Scientist: The target is a type II toxin-antitoxin system RelE/ParE family toxin from Verrucomicrobiota: MREIVFYESDLGNKPVEEFLDNLDPAPRAKVVRTLELLRAQHIVPSKFWQKLSGTNLWELRVEYAGNIYRLLAATAKGNRVILVHGFQKKSQKTPRQDMEIAEQRQKGYLQTHGYL

The starting antibody Fv, numbered sequentially along each chain, is: VH: EVQLQESGPSLVKPSQTLSLTCSVTGDSITSDYWSWIRKFPGNKLEYMGYINYNGSTRYHPSLKSRISITRDTSKNQHYLQLSSVTTEDTATYYCANRGFDYWGEGTLVTVSA VL: DIVLTQSPATLSVTPGDSVSLSCRASQSVIADLHWYQQKSHESPRLLIKYASIRTSGIPSRFSGSGSGTDFTLSINSVETEDFGMYFCQQINKFPATFGGGTKLEIK

Backbone model:
């Protein structure tokens, strides 16, 4: 089983939690259910959970009513999945700006928690 | 709904200690981080520090020798103390939650001889 | 401390105009930047969190963009209630810091 961790800034803010809280109830519920699948199941279909080529990041992809909700995550020791960035985009590719946000948060998390 | 209210004296003499209370309703102060912010004449905002849900604190380095943030969980209040004040500490003082989506009304404190 | 520089200091506009307010950070704050409106004798009102997320109840004419060091608050078709002070705040590194503000005023 995976441990789902929400990234926390130096000030204790959790930007992915804020992203989820701003979603309408129905898409939020589907994202939360998909996160529960990621937490509990050994094998998750690649449609929902993919490593992004050329990075150390993974993406949880959730579709609802024609919209695509994306959570970028880092992985760490102990089967931890650290949710570092959430966004909603219609494009097929993860935008460079969102990738850079996620990579900087990943770096900050690993520096603070080390390679536990 | 979460509501915050600052209270305390509006006039403090130089060299004294400024003491303010933030009263929180609609949530427990042990469920969040709580911050103090002040706004100087001329619209300059300064973040002063916070007290987190377990009572630990972190203060702006420029204030570290003069500031104390404490709490009373039974009253659901947190407190700001700023010692050795000067006229440069004249400001409107606010409390806010971690997300900064809830702010108190603010209280003007004037430091004057 | 991370310094936030807001420009311009004052914007004078007619209702219906569209405007952009700039906030520049002295080092990267990633996307950990909030925007506030503050009217006279009121507390700051959180408009945009994390550079681009509109707070509940904020009109869609407000939008935020940017990452790293350069951030913009846009107001499409300014309304009379939008006049007042606008501040940016970084929440990436302690201590949180605020910009000097932009005053939006009627022409």
């Amino acid at each position: 089983m995976r441990e789902i961790v929400f990234y926390e800034s130096d000030l204790g803010n959790k930007p992915v939690e804020e992203f989820l809280d701003n979603l309408d109830p129905a898409p939020r519920a589907k994202v939360v259910r998909t996160l529960e699948l990621l937490r509990a199941q050994h094998i998750v279909p690649s449609k929902f959970w993919q490593k992004l080529s050329g990075t150390n990041l993974w993406e949880l992809r959730v579709e609802y009513a024609g919209n695509i909700y994306r959570l970028l995550a880092a992985t760490a020791k102990g089967n931890r999945v650290i949710l570092v960035h959430g966004f909603q985009k219609k494009s097929q590719k993860t935008p460079r700006q969102d990738m850079e946000i996620a990579e900087q948060r990943q770096k900050g998390y690993l520096q603070t928690h080390g390679y536990l | 709904e979460v509501q915050l209210q600052e209270s305390g004296p509006s006039l403090v003499k130089p060299s004294q200690t400024l003491s303010l209370t933030c009263s929180v309703t609609g949530d427990s102060i042990t469920s969040d981080y709580w911050s103090w912010i002040r706004k100087f004449p001329g619209n300059k905002l300064e973040y002063m520090g916070y007290i987190n849900y377990n009572g630990s604190t972190r203060y702006h380095p420029s204030l570290k020798s003069r500031i104390s943030i404490t709490r009373d969980t039974s009253k659901n209040q947190h407190y700001l103390q700023l010692s050795s004040v000067t006229t440069e500490d004249t400001a409107t003082y606010y409390c806010a939650n971690r997300g900064f989506d809830y702010w108190g009304e603010g209280t003007l404190v004037t430091v004057s001889a | 401390d991370i310094v936030l520089t807001q420009s311009p200091a004052t914007l004078s506009v007619t209702p219906g105009d569209s405007v952009s307010l700039s906030c520049r950070a002295s080092q990267s704050v990633i996307a950990d930047l909030h925007w506030y409106q503050q009217k006279s004798h009121e507390s700051p009102r959180l408009l945009i969190k994390y550079a681009s997320i509109r707070t509940s109840g904020i009109p869609s004419r407000f939008s935020g963009s940017g990452s790293g060091t350069d951030f913009t608050l846009s107001i499409n078709s300014v309304e009379t209630e939008d006049f007042g002070m606008y501040f940016c705040q970084q929440i990436n590194k302690f201590p949180a810091t605020f910009g000097g503000g932009t005053k939006l005023e009627i022409k």

Colleague: Every structure and outcome we discuss is computed, not measured.

Scientist: Is heavy-chain Y33W/F100K with light-chain T55A tolerated without loss of affinity?

Colleague: Yes, predicted affinity even improves, making this mutant the baseline. Heavy-chain Y33 touches target G12, while the larger tryptophan also covers L11. The other two positions make no steady contact. Light-chain Y50 and I91 gain hydrogen bonds to target K14 and N13, while a salt bridge and hydrogen bond to target D10 disappear. The tryptophan plausibly helps, but its effect isn't isolated.

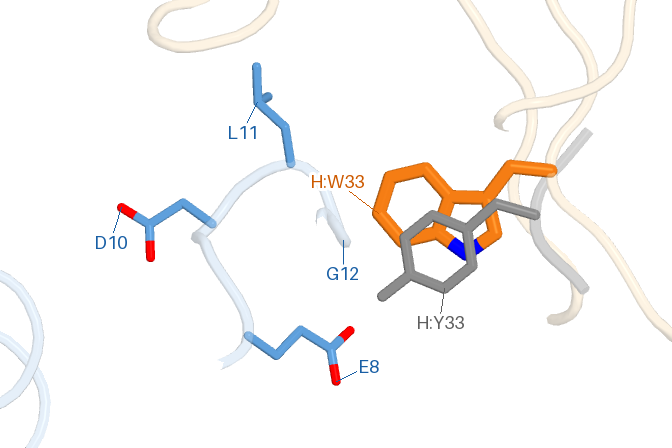
Heavy-chain Y33W near target E8, D10, L11 and G12, with the old side chain gray, the new orange and target residues blue. In every panel, a dashed line is a polar contact in that particular model; the discussion ignores those that don't recur across predictions.

Scientist: Does light-chain I53L undermine what the baseline does well?

Colleague: No, it builds on it in the predictions and is carried forward. Isoleucine rests against target F19 and N22, leucine against E18 and F19. Branching farther from the backbone may fit this helix better.

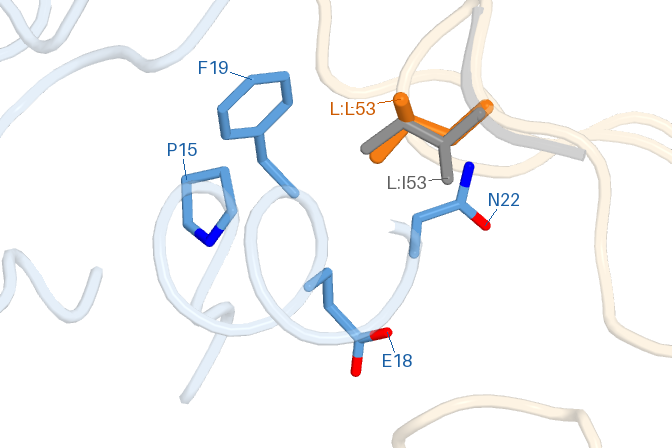
Light-chain I53L beside target P15, E18, F19 and N22.

Scientist: Is the binder improved by heavy-chain T30S?

Colleague: It appears not; predicted binding is about level, so the baseline stays. Neither residue steadily contacts the target, which probably makes the methyl group dispensable.

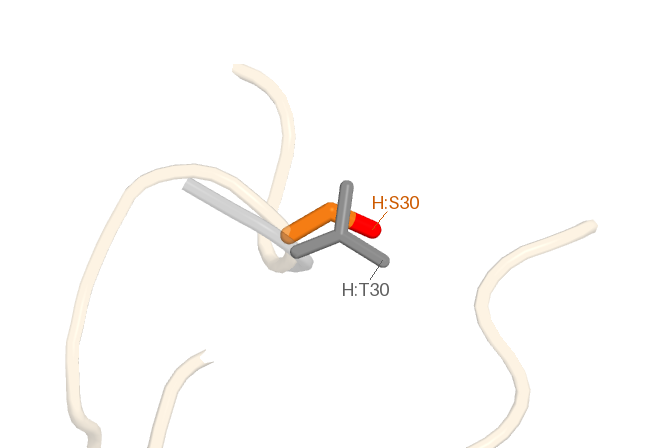
Heavy-chain T30S, with no target residue close enough to draw.

Scientist: What happens to binding with heavy-chain R58K/R98E and light-chain Y50L?

Colleague: It is predicted to deteriorate sharply. Heavy-chain R98 hydrogen-bonds to the target's G12 backbone and R58 grazes target L11; neither replacement holds a contact. Light-chain L50 keeps target P15 and E18 but loses tyrosine's contact with N13 and hydrogen bond to the K14 backbone. The antibody also shifts position. Losing both bonds to this loop may be the cause.

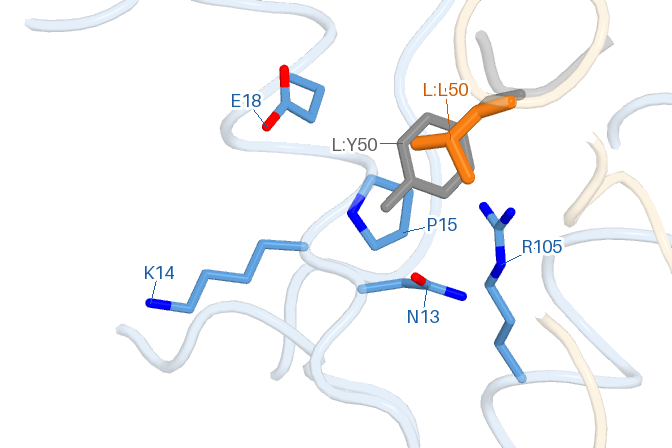
Light-chain Y50L among target N13, K14, P15 and E18.

Scientist: Is light-chain I30Q/F94W tolerated?

Colleague: No, much predicted affinity is lost. Glutamine hydrogen-bonds to target Q104 but gives up isoleucine's hydrophobic contact with I101. Tryptophan, like phenylalanine, lies against target L11. Light-chain S28 loses its bond to target Q104, and framework contacts with target Q97 go too. Either replacement could be responsible.

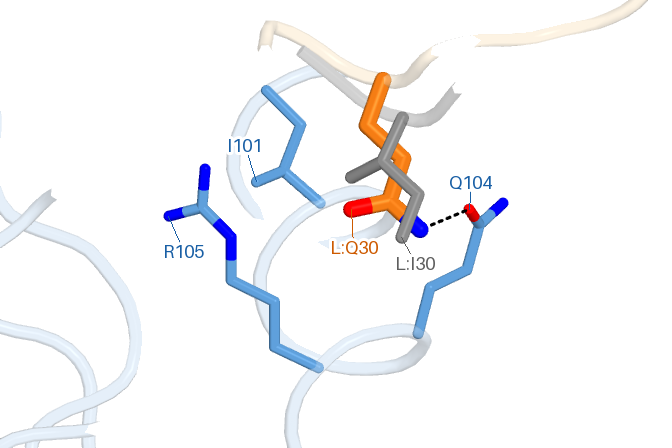
Light-chain I30Q near target I101, Q104 and R105.

Scientist: Does light-chain I30L/A31I/N92V undermine the baseline?

Colleague: Yes, severely, in the predictions. Position 30 keeps target Q104 but loses I101, position 31 still touches I101, and position 92 still grazes target L11. Despite new contacts elsewhere, light-chain Y50 loses its hold on target N13 and the K14 backbone, and light-chain S28 its bond to Q104. Added bulk at 31 may disturb the fit.

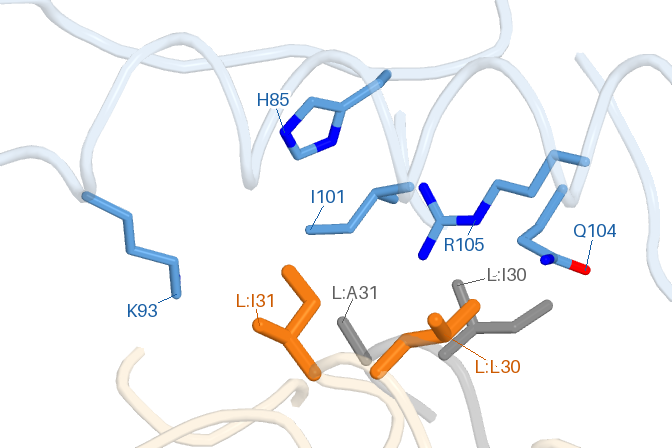
Light-chain I30L/A31I near target I101, Q104 and R105.

Scientist: Is the binder improved by light-chain I91L/N92A/F94Y?

Colleague: It appears not; modelled binding worsens greatly. Position 91 keeps its packing and backbone hydrogen bond with target N13, position 92 stays marginal, and position 94 still meets target L11. The contacts don't explain the drop.

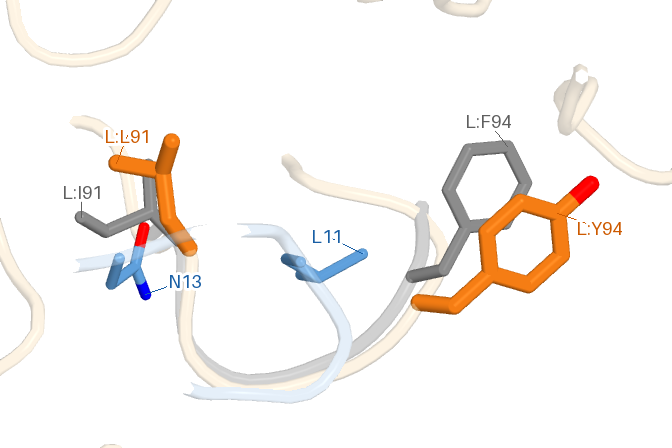
Light-chain I91L/F94Y beside target L11 and N13.

Scientist: What happens when the binder carries light-chain I30V/Y50G?

Colleague: Binding is expected to deteriorate. Valine preserves isoleucine's contacts with target I101 and Q104, but glycine loses everything tyrosine does at target N13, K14, P15 and E18. The missing ring is the likelier cause, and a restored salt bridge between heavy-chain R58 and target D10 apparently doesn't compensate.

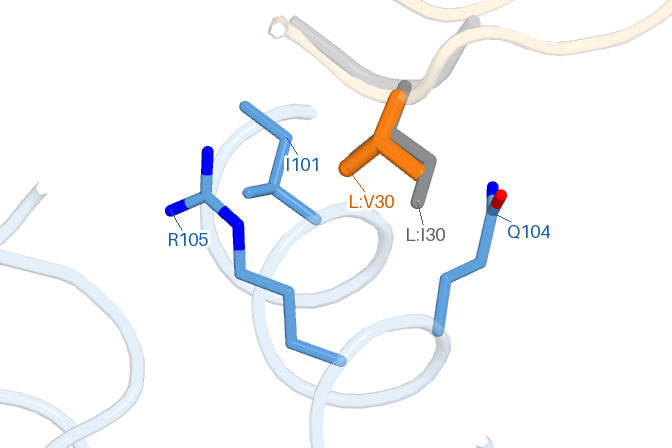
Light-chain I30V near target I101, Q104 and R105.

Scientist: Is light-chain S28T/Y50E/F94Y tolerated without loss of affinity?

Colleague: No, computed affinity falls steeply. Positions 28 and 94 keep their contacts with target Q104 and L11. Glutamate gains a hydrogen bond to target N13 and a salt bridge with R105, but loses tyrosine's E18 contact and K14 backbone bond. Light-chain L53 also leaves target F19, and light-chain I91 loses its bond to N13. New polar pairings seem a poor exchange here.

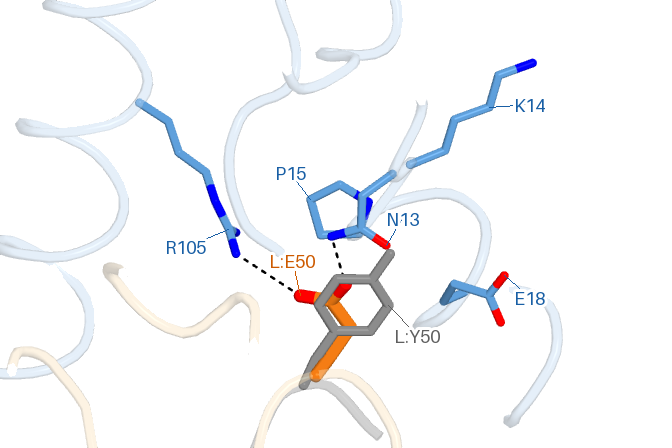
Light-chain Y50E among target N13, K14, P15, E18 and R105.

Scientist: Does heavy-chain R98F with light-chain Y50H undermine the baseline?

Colleague: Yes, predicted binding is far weaker. Phenylalanine lies against target L11, G12 and N13 but cannot make arginine's hydrogen bond to the G12 backbone. Histidine retains tyrosine's packing without its bond to the target's K14 backbone. That suggests packing alone is insufficient on this loop, though the two effects can't be separated.

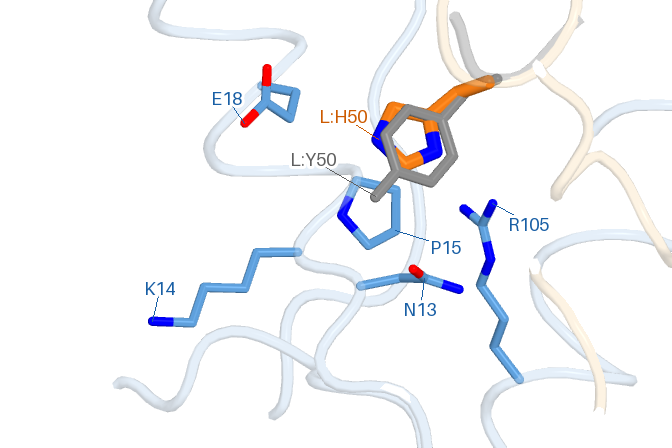
Light-chain Y50H among target N13, K14, P15 and E18.

Scientist: Is the binder improved by light-chain N92Q?

Colleague: Apparently not; the prediction hardly changes, and the baseline stays. Both amides only brush target L11, so extra length seems to offer little.

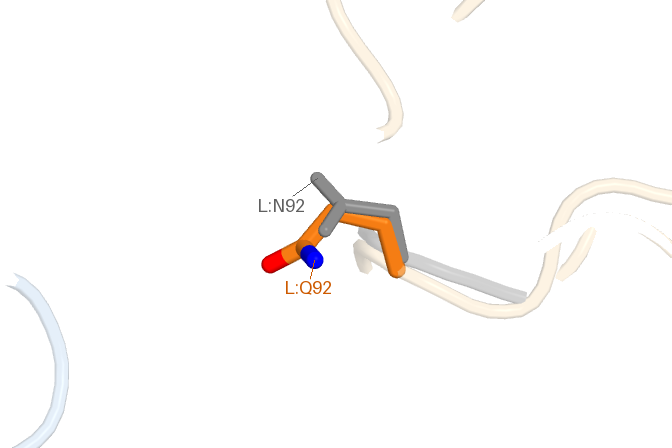
Light-chain N92Q, with no target residue near enough to draw.

Scientist: What happens to binding with light-chain F94Q?

Colleague: It deteriorates greatly in the predictions. Phenylalanine sits against target L11, whereas glutamine finds no lasting contact, and light-chain S28 loses its bond to target Q104. This lone replacement suggests that L11 needs a hydrophobic partner.

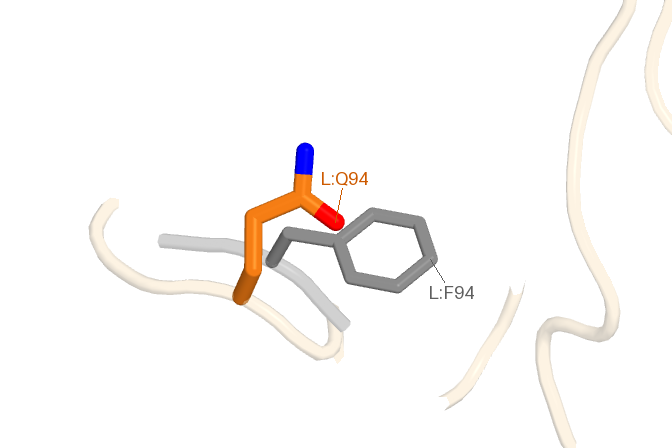
Light-chain F94Q, with the old binder laid onto the new pose and no target residue close enough to draw.

Scientist: Is heavy-chain R98N with light-chain I30L tolerated?

Colleague: Yes, predicted affinity even improves, and this mutant becomes the baseline. Arginine bonds to the target's G12 backbone but puts positive charge near K14. Neutral asparagine bonds to the backbones of both L11 and G12. Leucine keeps target Q104 and loses I101. Light-chain L53 gains target N22, while other light-chain contacts with target Q97, I101 and Q104 lapse. Better backbone bonding without repulsion may outweigh those losses, but neither replacement is tested alone.

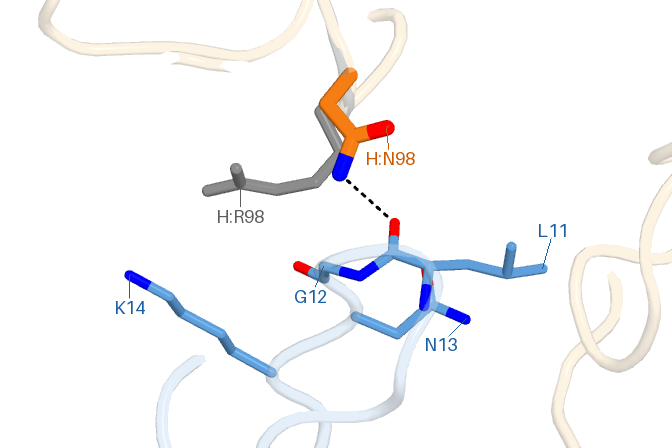
Heavy-chain R98N beside target L11, G12, N13 and K14.

Scientist: Does heavy-chain N98L undermine what this baseline does well?

Colleague: Yes, modelled binding is much worse. Leucine is similar in size, but lacks the amide that bonds to target L11 and G12 and makes no steady contact. Light-chain L53 also loses target E18. The loop's backbone appears to need a polar partner here.

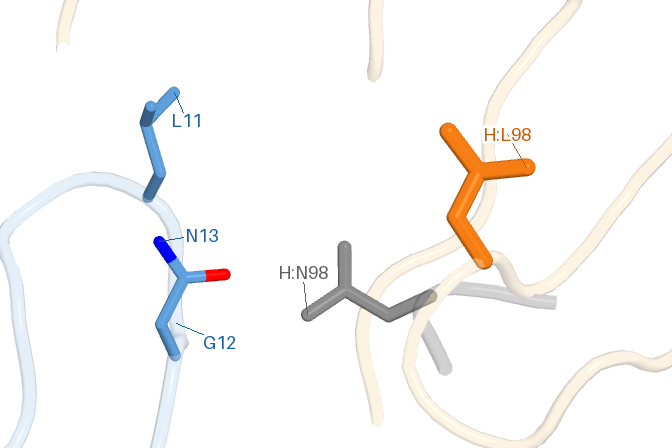
Heavy-chain N98L beside target L11, G12 and N13.

Scientist: Is the binder improved by heavy-chain N98R with light-chain A31Q?

Colleague: It appears not; predicted binding worsens sharply. Arginine keeps the bond to target G12, loses that to L11 and returns positive charge near K14. Glutamine presses against target I101, which alanine only grazes, while light-chain L53 loses target F19. Repulsion, added bulk or both could be responsible.

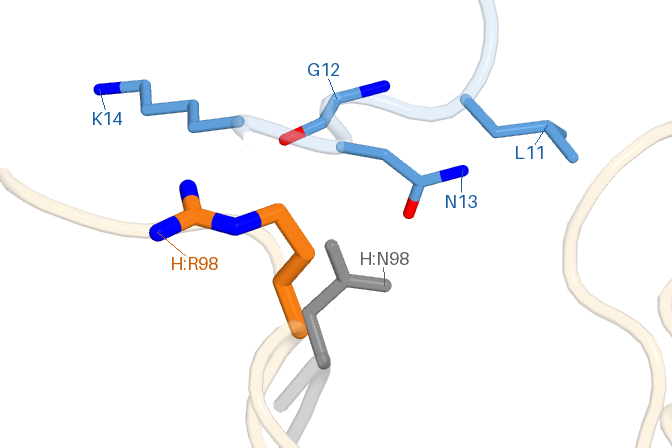
Heavy-chain N98R beside target L11, G12, N13 and K14.

Scientist: Which design is best overall?

Colleague: The one carrying heavy-chain Y33W/R98N/F100K and light-chain I30L/I53L/T55A, with a confidently modelled interface and far better predicted binding than the start: VH: EVQLQESGPSLVKPSQTLSLTCSVTGDSITSDWWSWIRKFPGNKLEYMGYINYNGSTRYHPSLKSRISITRDTSKNQHYLQLSSVTTEDTATYYCANNGKDYWGEGTLVTVSA VL: DIVLTQSPATLSVTPGDSVSLSCRASQSVLADLHWYQQKSHESPRLLIKYASLRASGIPSRFSGSGSGTDFTLSINSVETEDFGMYFCQQINKFPATFGGGTKLEIK

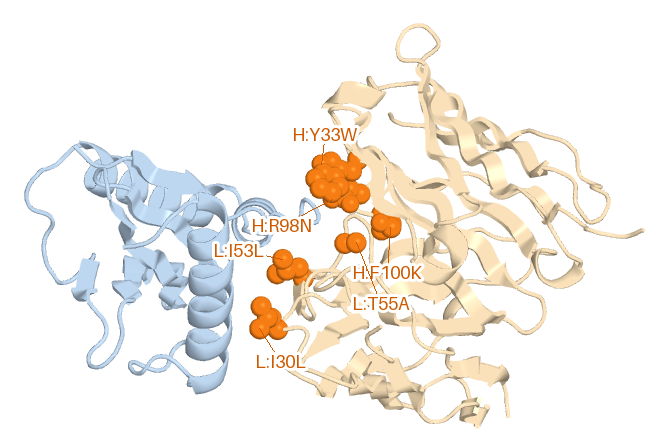
The final complex, with the target pale blue, the binder pale orange and side chains differing from the start as orange spheres.

Scientist: What does this target want from a binder?

Colleague: The predictions favor hydrogen bonds and hydrophobic cover along the target's L11 to K14 loop. That means a neutral amide at heavy-chain 98 for the backbone, aromatic heavy-chain W33 and light-chain F94 against L11, and light-chain I91 against N13. Light-chain 50 is best as tyrosine, which bonds to the target's K14 backbone while covering P15 and E18. On the helices, the favored design sets light-chain L53 against target E18, F19 and N22, with salt bridges from light-chain K49 and D32 to target E18 and R105, though those two are never varied.

The predictions disfavor leucine at heavy-chain 98 and glutamine at light-chain 94. Combined mutants also caution, less certainly, against charge at heavy-chain 98, bulk at light-chain 31 and replacing light-chain Y50.